# Antibody variants against an OmpR/PhoB-type domain-containing protein from Colwellia

Target sequence: MLISDKIIIADVEIFPGSREVYCCNRLVTLTGLEFNLLWLLMSDFPQLVTRESIAEHIFKRSLVESNRSINMHISAIRKKLLVNTDKSRIKTFRGEGYVF

Starting antibody Fv, with heavy chain (HC) and light chain (LC) each numbered sequentially: VH: QITLKESGPTLVKPTQTLTLTCTVSGFSLIFYAVHWIRQPPGKALEWLGVIRTFGNKAYNAAFMSRLTITKDNSKNQVVLTMNNMDPVDTATYYCARESLSYNALDYWGQGTLVTVSS VL: DIQMTQSPSSLSASVGDRVTITCKASQDVKNSLAWYQQKPGKAPKLLIYDATSRQTGVPDRFSGSGYGTDFTFTISSLQPEDIATYFCQQGWYAEWTFGQGTKLEIK

In silico complex, binder last:
Amino acid sequence: MLISDKIIIADVEIFPGSREVYCCNRLVTLTGLEFNLLWLLMSDFPQLVTRESIAEHIFKRSLVESNRSINMHISAIRKKLLVNTDKSRIKTFRGEGYVF
Amino acid sequence: QITLKESGPTLVKPTQTLTLTCTVSGFSLIFYAVHWIRQPPGKALEWLGVIRTFGNKAYNAAFMSRLTITKDNSKNQVVLTMNNMDPVDTATYYCARESLSYNALDYWGQGTLVTVSS
Amino acid sequence: DIQMTQSPSSLSASVGDRVTITCKASQDVKNSLAWYQQKPGKAPKLLIYDATSRQTGVPDRFSGSGYGTDFTFTISSLQPEDIATYFCQQGWYAEWTFGQGTKLEIK
């Protein structure tokens, strides 16, 4: 397991080993759940990650129990990744899930 | 360094369940997705499915009803289970690692030939 | 479901020839297209990823081009060790798909 292993999509880099995220070469501070959610979205890129998958694999609860938490964490990640106000990095497919 | 190795039975009777184990080394299943691919003798590669970092999965729809992929991160093992084997399932079975940053398979196991015959 | 169609299914060429293989996707796969070389009795080897990028250690004579649905793989000057079957693969959708393969032989 290499701490330097990373996923790069456009201007976002995530380092799962060191649990660091950079956007436009600037460190982005995420909570543990925000980090794992971003990691799931980036590792599954370009496929849609369903809300059911997020509930199961990130929150480890039913979708009904997780709905509000999913919304809040996606919103927080979006806000923290807005280094450049011209671009959204996460697309919402209403009622289905998200694509990085 | 980075290796994947398929192990399991080489001969299976029709209707039996095939179980193959992919043992990986030089990388962590926590960070990398692993795919299963098969190739009937003299024929094309056929994608079977993937298990991803968080345990999330996708399967080829043609096999979805009889195919299960699981993993144990601590044992460095990915397991393919395929029920109700038929002679048409005779193939070399590969496991392969997906790259972190692009949608391709950068390291492959050597493959194991599974023959389904009475 | 996404089909990947390679052309030709087989070809014969001389050492030094320029070889071109095409791969057509039934739907837009963006640049999520890879090319693999499989020598007889061996596992496939990744040559090209993201449609155009050469994998580490792959000789300069191998190249790829294309975007969307139409992709081309080129060997600029065929060498004897290039005898193999070549496969394209899309990875844009949840279900990955390989092309049927192109068997390359030396005259």

Every structure and outcome here is computed by a structure prediction model, and none has been measured in an assay.

## The HC CDR-H1 and CDR-H2 loops

What happens with HC Y32W in CDR-H1? Predicted binding is greatly reduced relative to the starting design, which remains the incumbent, or best design so far. The tyrosine hydrogen-bonds to target D5, whereas the tryptophan mutant cannot be placed reliably on the target. A larger ring without the hydroxyl may be unable to reproduce that bond in the same space.

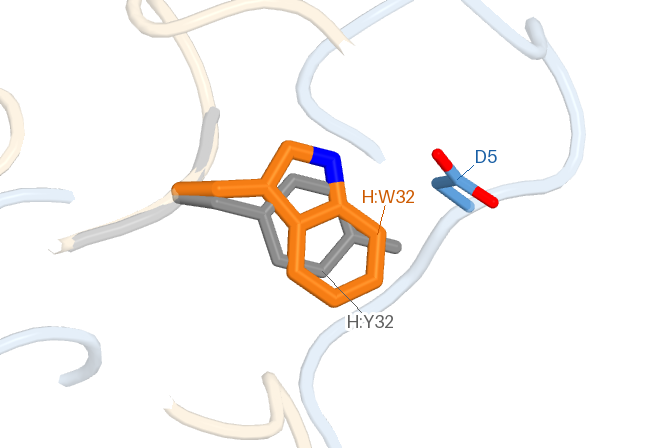
HC Y32W is overlaid on the incumbent's pose, with the old side chain in gray, the new one in orange and target D5 in blue. Dashes in these pictures mark polar contacts in a single prediction; only those that persist from model to model count as bonds in the text.

How does HC R52N in CDR-H2 fare? It sharply reduces predicted binding and is set aside. Arginine donates a hydrogen bond to the backbone of target S43, and with asparagine the model finds no dependable arrangement of the complex. Asparagine can also donate hydrogen bonds, but it is probably too short to make this one.

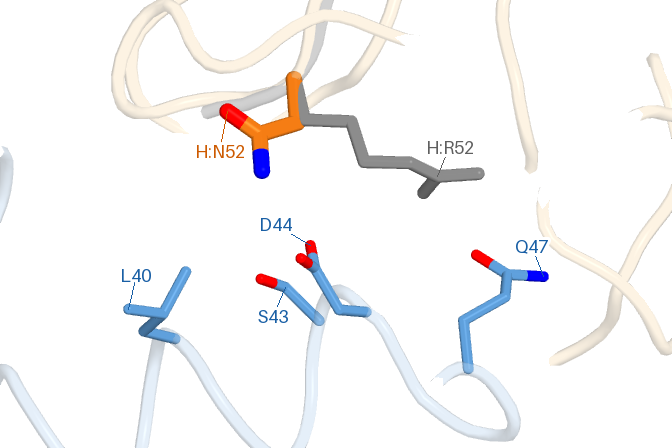
HC R52N is laid onto the incumbent's pose near target L40, S43, D44 and Q47.

What does HC I30T do in CDR-H1? Predicted binding is about unchanged, so the incumbent stays. Isoleucine rests against target W39, which the smaller, more polar threonine only grazes. HC N56 also stops packing against target H57, and neither contact appears to be essential.

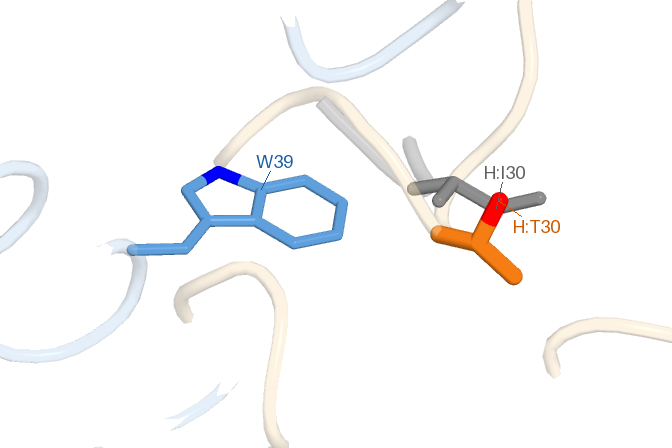
HC I30T is shown beside target W39.

How does the CDR-H2 mutant HC R52F compare? Its predicted binding is much reduced, and arginine is retained. The model cannot settle on a position for the antibody, and a phenyl ring has no donor to replace the hydrogen bond to the target S43 backbone. Together with the asparagine result, this suggests that the site needs arginine's combination of reach, hydrogen bonding and positive charge.

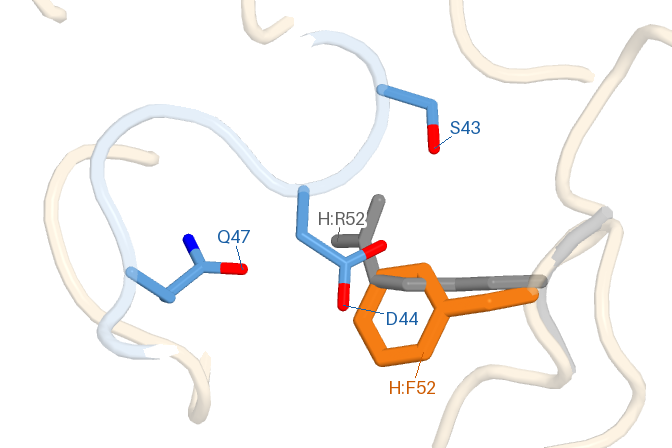
HC R52F is superimposed on the incumbent's pose with target S43, D44 and Q47.

## HC CDR-H3 beside target F45 and P46

What follows from HC N103Q? Predicted binding is greatly improved, and this mutant becomes the incumbent. Asparagine only brushes the target loop residues F45 and P46, while glutamine packs against P46. The extra methylene probably gives the side chain enough reach to lie against the proline ring while keeping its polar amide.

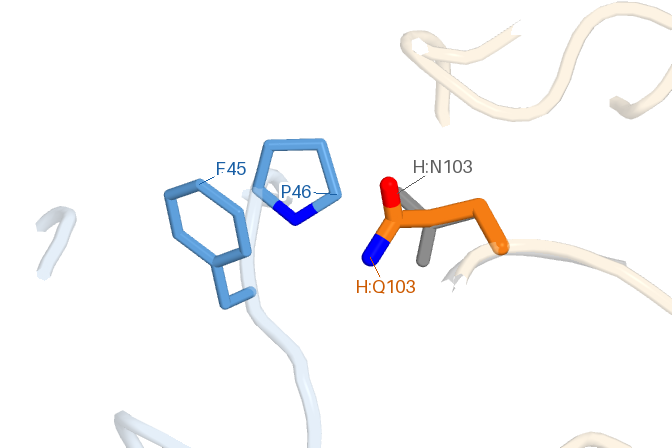
HC N103Q appears next to target F45 and P46.

## HC CDR-H2 against the target helices

What is the effect of HC F54T? The substitution strongly reduces predicted binding and is dropped. Phenylalanine nestles among target N36, W39, L40, H57 and I58, and its backbone hydrogen-bonds to H57. The threonine mutant has no reliably modelled position, plausibly because a small, branched side chain cannot fill this largely hydrophobic patch.

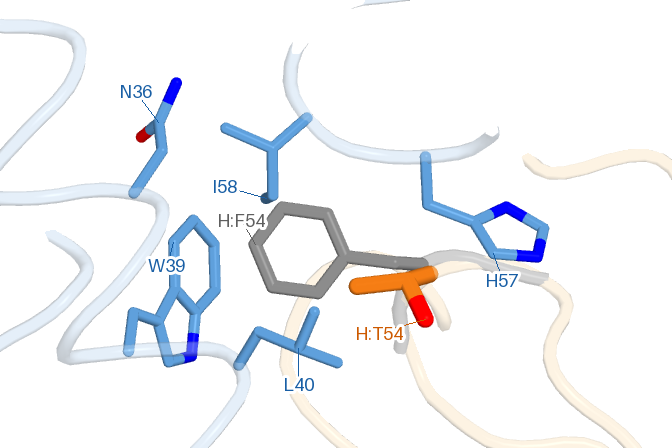
HC F54T is overlaid on the incumbent's pose among target N36, W39, L40, H57 and I58.

And what of HC F54D at the same position? Predicted binding is again greatly reduced, so phenylalanine stays. The well-packed arrangement around the ring gives way to a complex too uncertain to read contacts from. Aspartate would put a negative charge near target L40 and I58, but since neutral threonine also fares badly, loss of the large nonpolar ring is the likelier shared cause.

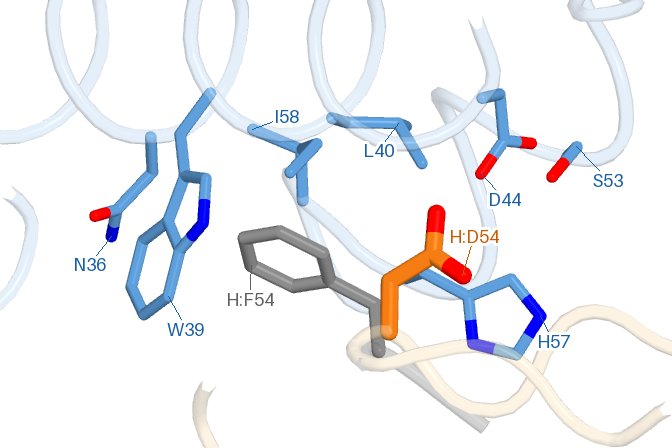
HC F54D is laid onto the incumbent's pose with target N36, W39, L40, D44, S53, H57 and I58.

How does the neighbouring substitution HC G55L turn out? Predicted binding is reduced by a wide margin, and the incumbent holds. Glycine and leucine both merely skim target H57, so the local contacts do not explain the result. Elsewhere, the backbone of LC A94 loses its hydrogen bond to target Q47, which may mean that the bulky leucine shifts how the antibody sits.

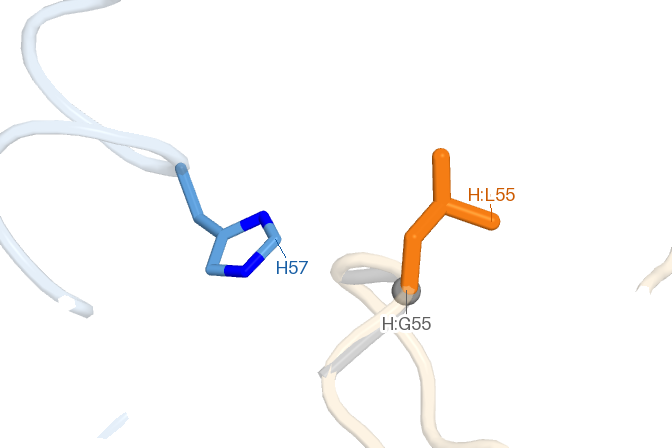
HC G55L is shown with target H57.

What does HC T53V do? It improves predicted binding and joins HC N103Q in a new incumbent. Both threonine and valine lie against target W39. They have nearly the same shape, but valine has a methyl in place of the hydroxyl, which probably suits the nonpolar surface of the indole better.

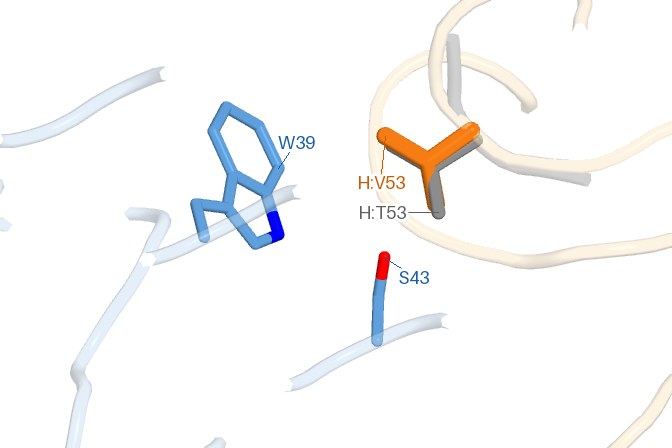
HC T53V is drawn alongside target W39 and S43.

## The HC CDR-H1 and CDR-H3 loops

Where does HC Y32N in CDR-H1 leave the design? Predicted binding is reduced, and the substitution is not kept. Tyrosine hydrogen-bonds to target D5, while asparagine makes no consistent contact with the target. The shorter side chain presumably cannot reach the aspartate, a loss that seems to matter in this incumbent.

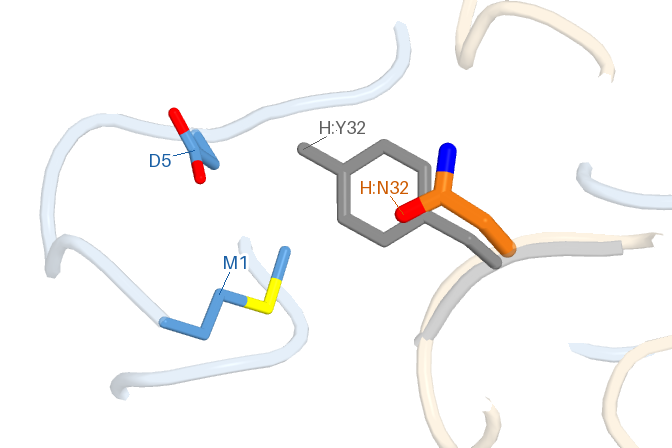
HC Y32N is shown near target M1 and D5.

What comes of the charge reversal HC E98K in CDR-H3? Predicted binding is improved, making this mutant the incumbent. Glutamate has no persistent target contact, and lysine only lightly touches target S43. The clearer changes lie elsewhere: HC R52 gains a salt bridge with target D44, HC L100 packs against target M1, and HC Q103 hydrogen-bonds to the backbone of target F45.

The benefit therefore looks indirect. Replacing a negative charge with a positive one may suit the region around acidic target D44 and let nearby side chains settle more closely.

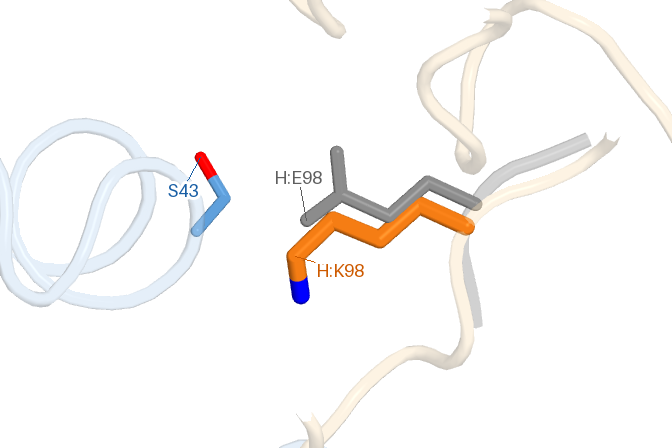
HC E98K appears beside target S43.

## Around the interface in the HC and LC loops

How does HC G55A in CDR-H2 compare with this incumbent? Predicted binding is essentially unchanged, and glycine stays. Alanine, like glycine, makes only glancing contact with target H57, although HC Y32 loses its packing against target M1. The position apparently tolerates a methyl group, suggesting that leucine's size was the difficulty earlier.

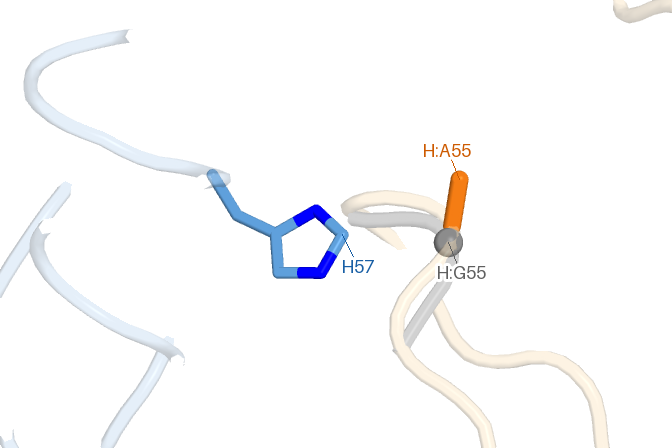
HC G55A is drawn next to target H57.

What happens with LC W92Y in CDR-L3? The mutant leaves predicted binding about level and is not carried forward. Either aromatic residue packs against target P46 and hydrogen-bonds through its backbone to target Q47. Aromatic rings often stack well on proline, and the smaller ring seems sufficient here.

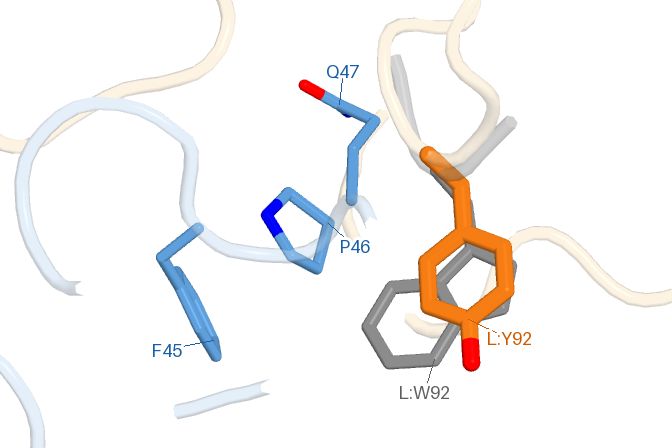
LC W92Y is shown with target F45, P46 and Q47.

What is the effect of LC N31K in CDR-L1? There is no appreciable change in predicted binding, so the incumbent stands. Neither asparagine nor lysine keeps contact with the target, and the added charge probably lies too far away to matter.

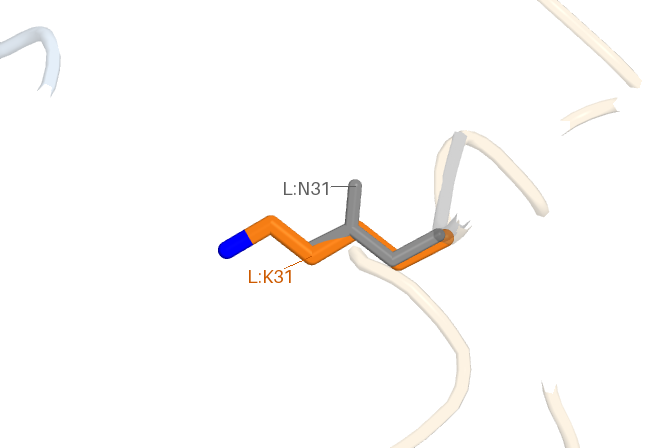
LC N31K is shown with no target residue close enough to draw.

How does HC Y32N in CDR-H1 fare now that HC E98K is present? This time predicted binding is about unchanged, and the incumbent keeps its tyrosine. Asparagine again has no lasting target contact, giving up both the hydrogen bond to target D5 and packing against target M1. Meanwhile, HC R52 gains a hydrogen bond to target Q47.

That bond, or the contacts that accompany HC E98K, may offset the loss. The cost of a substitution can depend on the rest of the design.

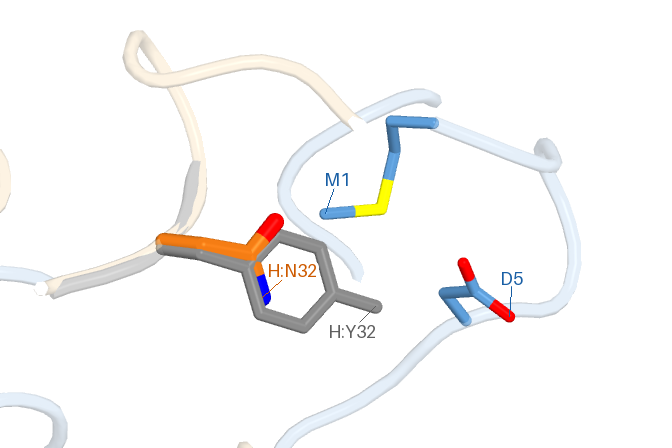
HC Y32N, in the design carrying HC E98K, appears near target M1 and D5.

## The whole interface

The best design overall carries HC T53V, E98K and N103Q. Its predicted binding is greatly improved over the start, and its interface is modelled with confidence.

Its sequence is: VH: QITLKESGPTLVKPTQTLTLTCTVSGFSLIFYAVHWIRQPPGKALEWLGVIRVFGNKAYNAAFMSRLTITKDNSKNQVVLTMNNMDPVDTATYYCARKSLSYQALDYWGQGTLVTVSS VL: DIQMTQSPSSLSASVGDRVTITCKASQDVKNSLAWYQQKPGKAPKLLIYDATSRQTGVPDRFSGSGYGTDFTFTISSLQPEDIATYFCQQGWYAEWTFGQGTKLEIK

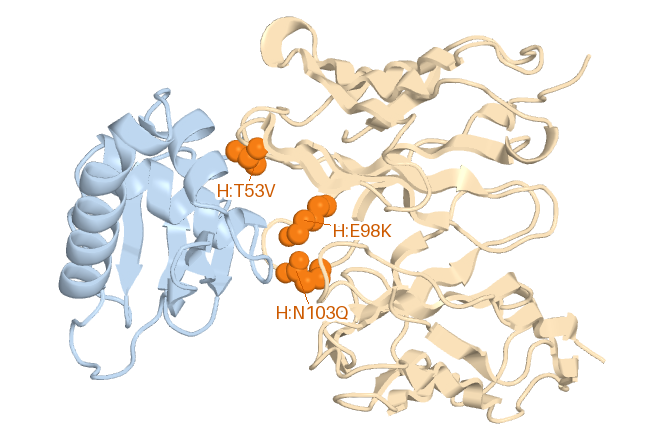
The whole complex shows the target in pale blue and the antibody in pale orange, with the side chains from HC T53V, E98K and N103Q as orange spheres.

What does this target want from a binder? Against its helices, the predictions favor nonpolar packing: a large ring at HC F54 for the patch around target W39, L40, H57 and I58, and a compact valine at HC 53 against target W39. Along target S43 to Q47, they favor long polar side chains, with HC R52 pairing with D44 and HC Q103 reaching F45 and P46. Lysine is preferred to glutamate at HC 98, apparently in a supporting role.

Either tryptophan or tyrosine at LC 92 covers target P46, while the backbones of LC 92 to 94 hydrogen-bond to target Q47. Toward the target's N-terminus, HC F31 and L100 supply packing and HC S101 hydrogen-bonds to the backbone of target I8, though no mutant tests these positions. HC Y32 hydrogen-bonds to target D5 but seems less important once HC K98 is present.

The predictions argue against a small polar or acidic residue at HC 54, asparagine or phenylalanine at HC 52, a side chain as bulky as leucine at HC 55, and tryptophan at HC 32.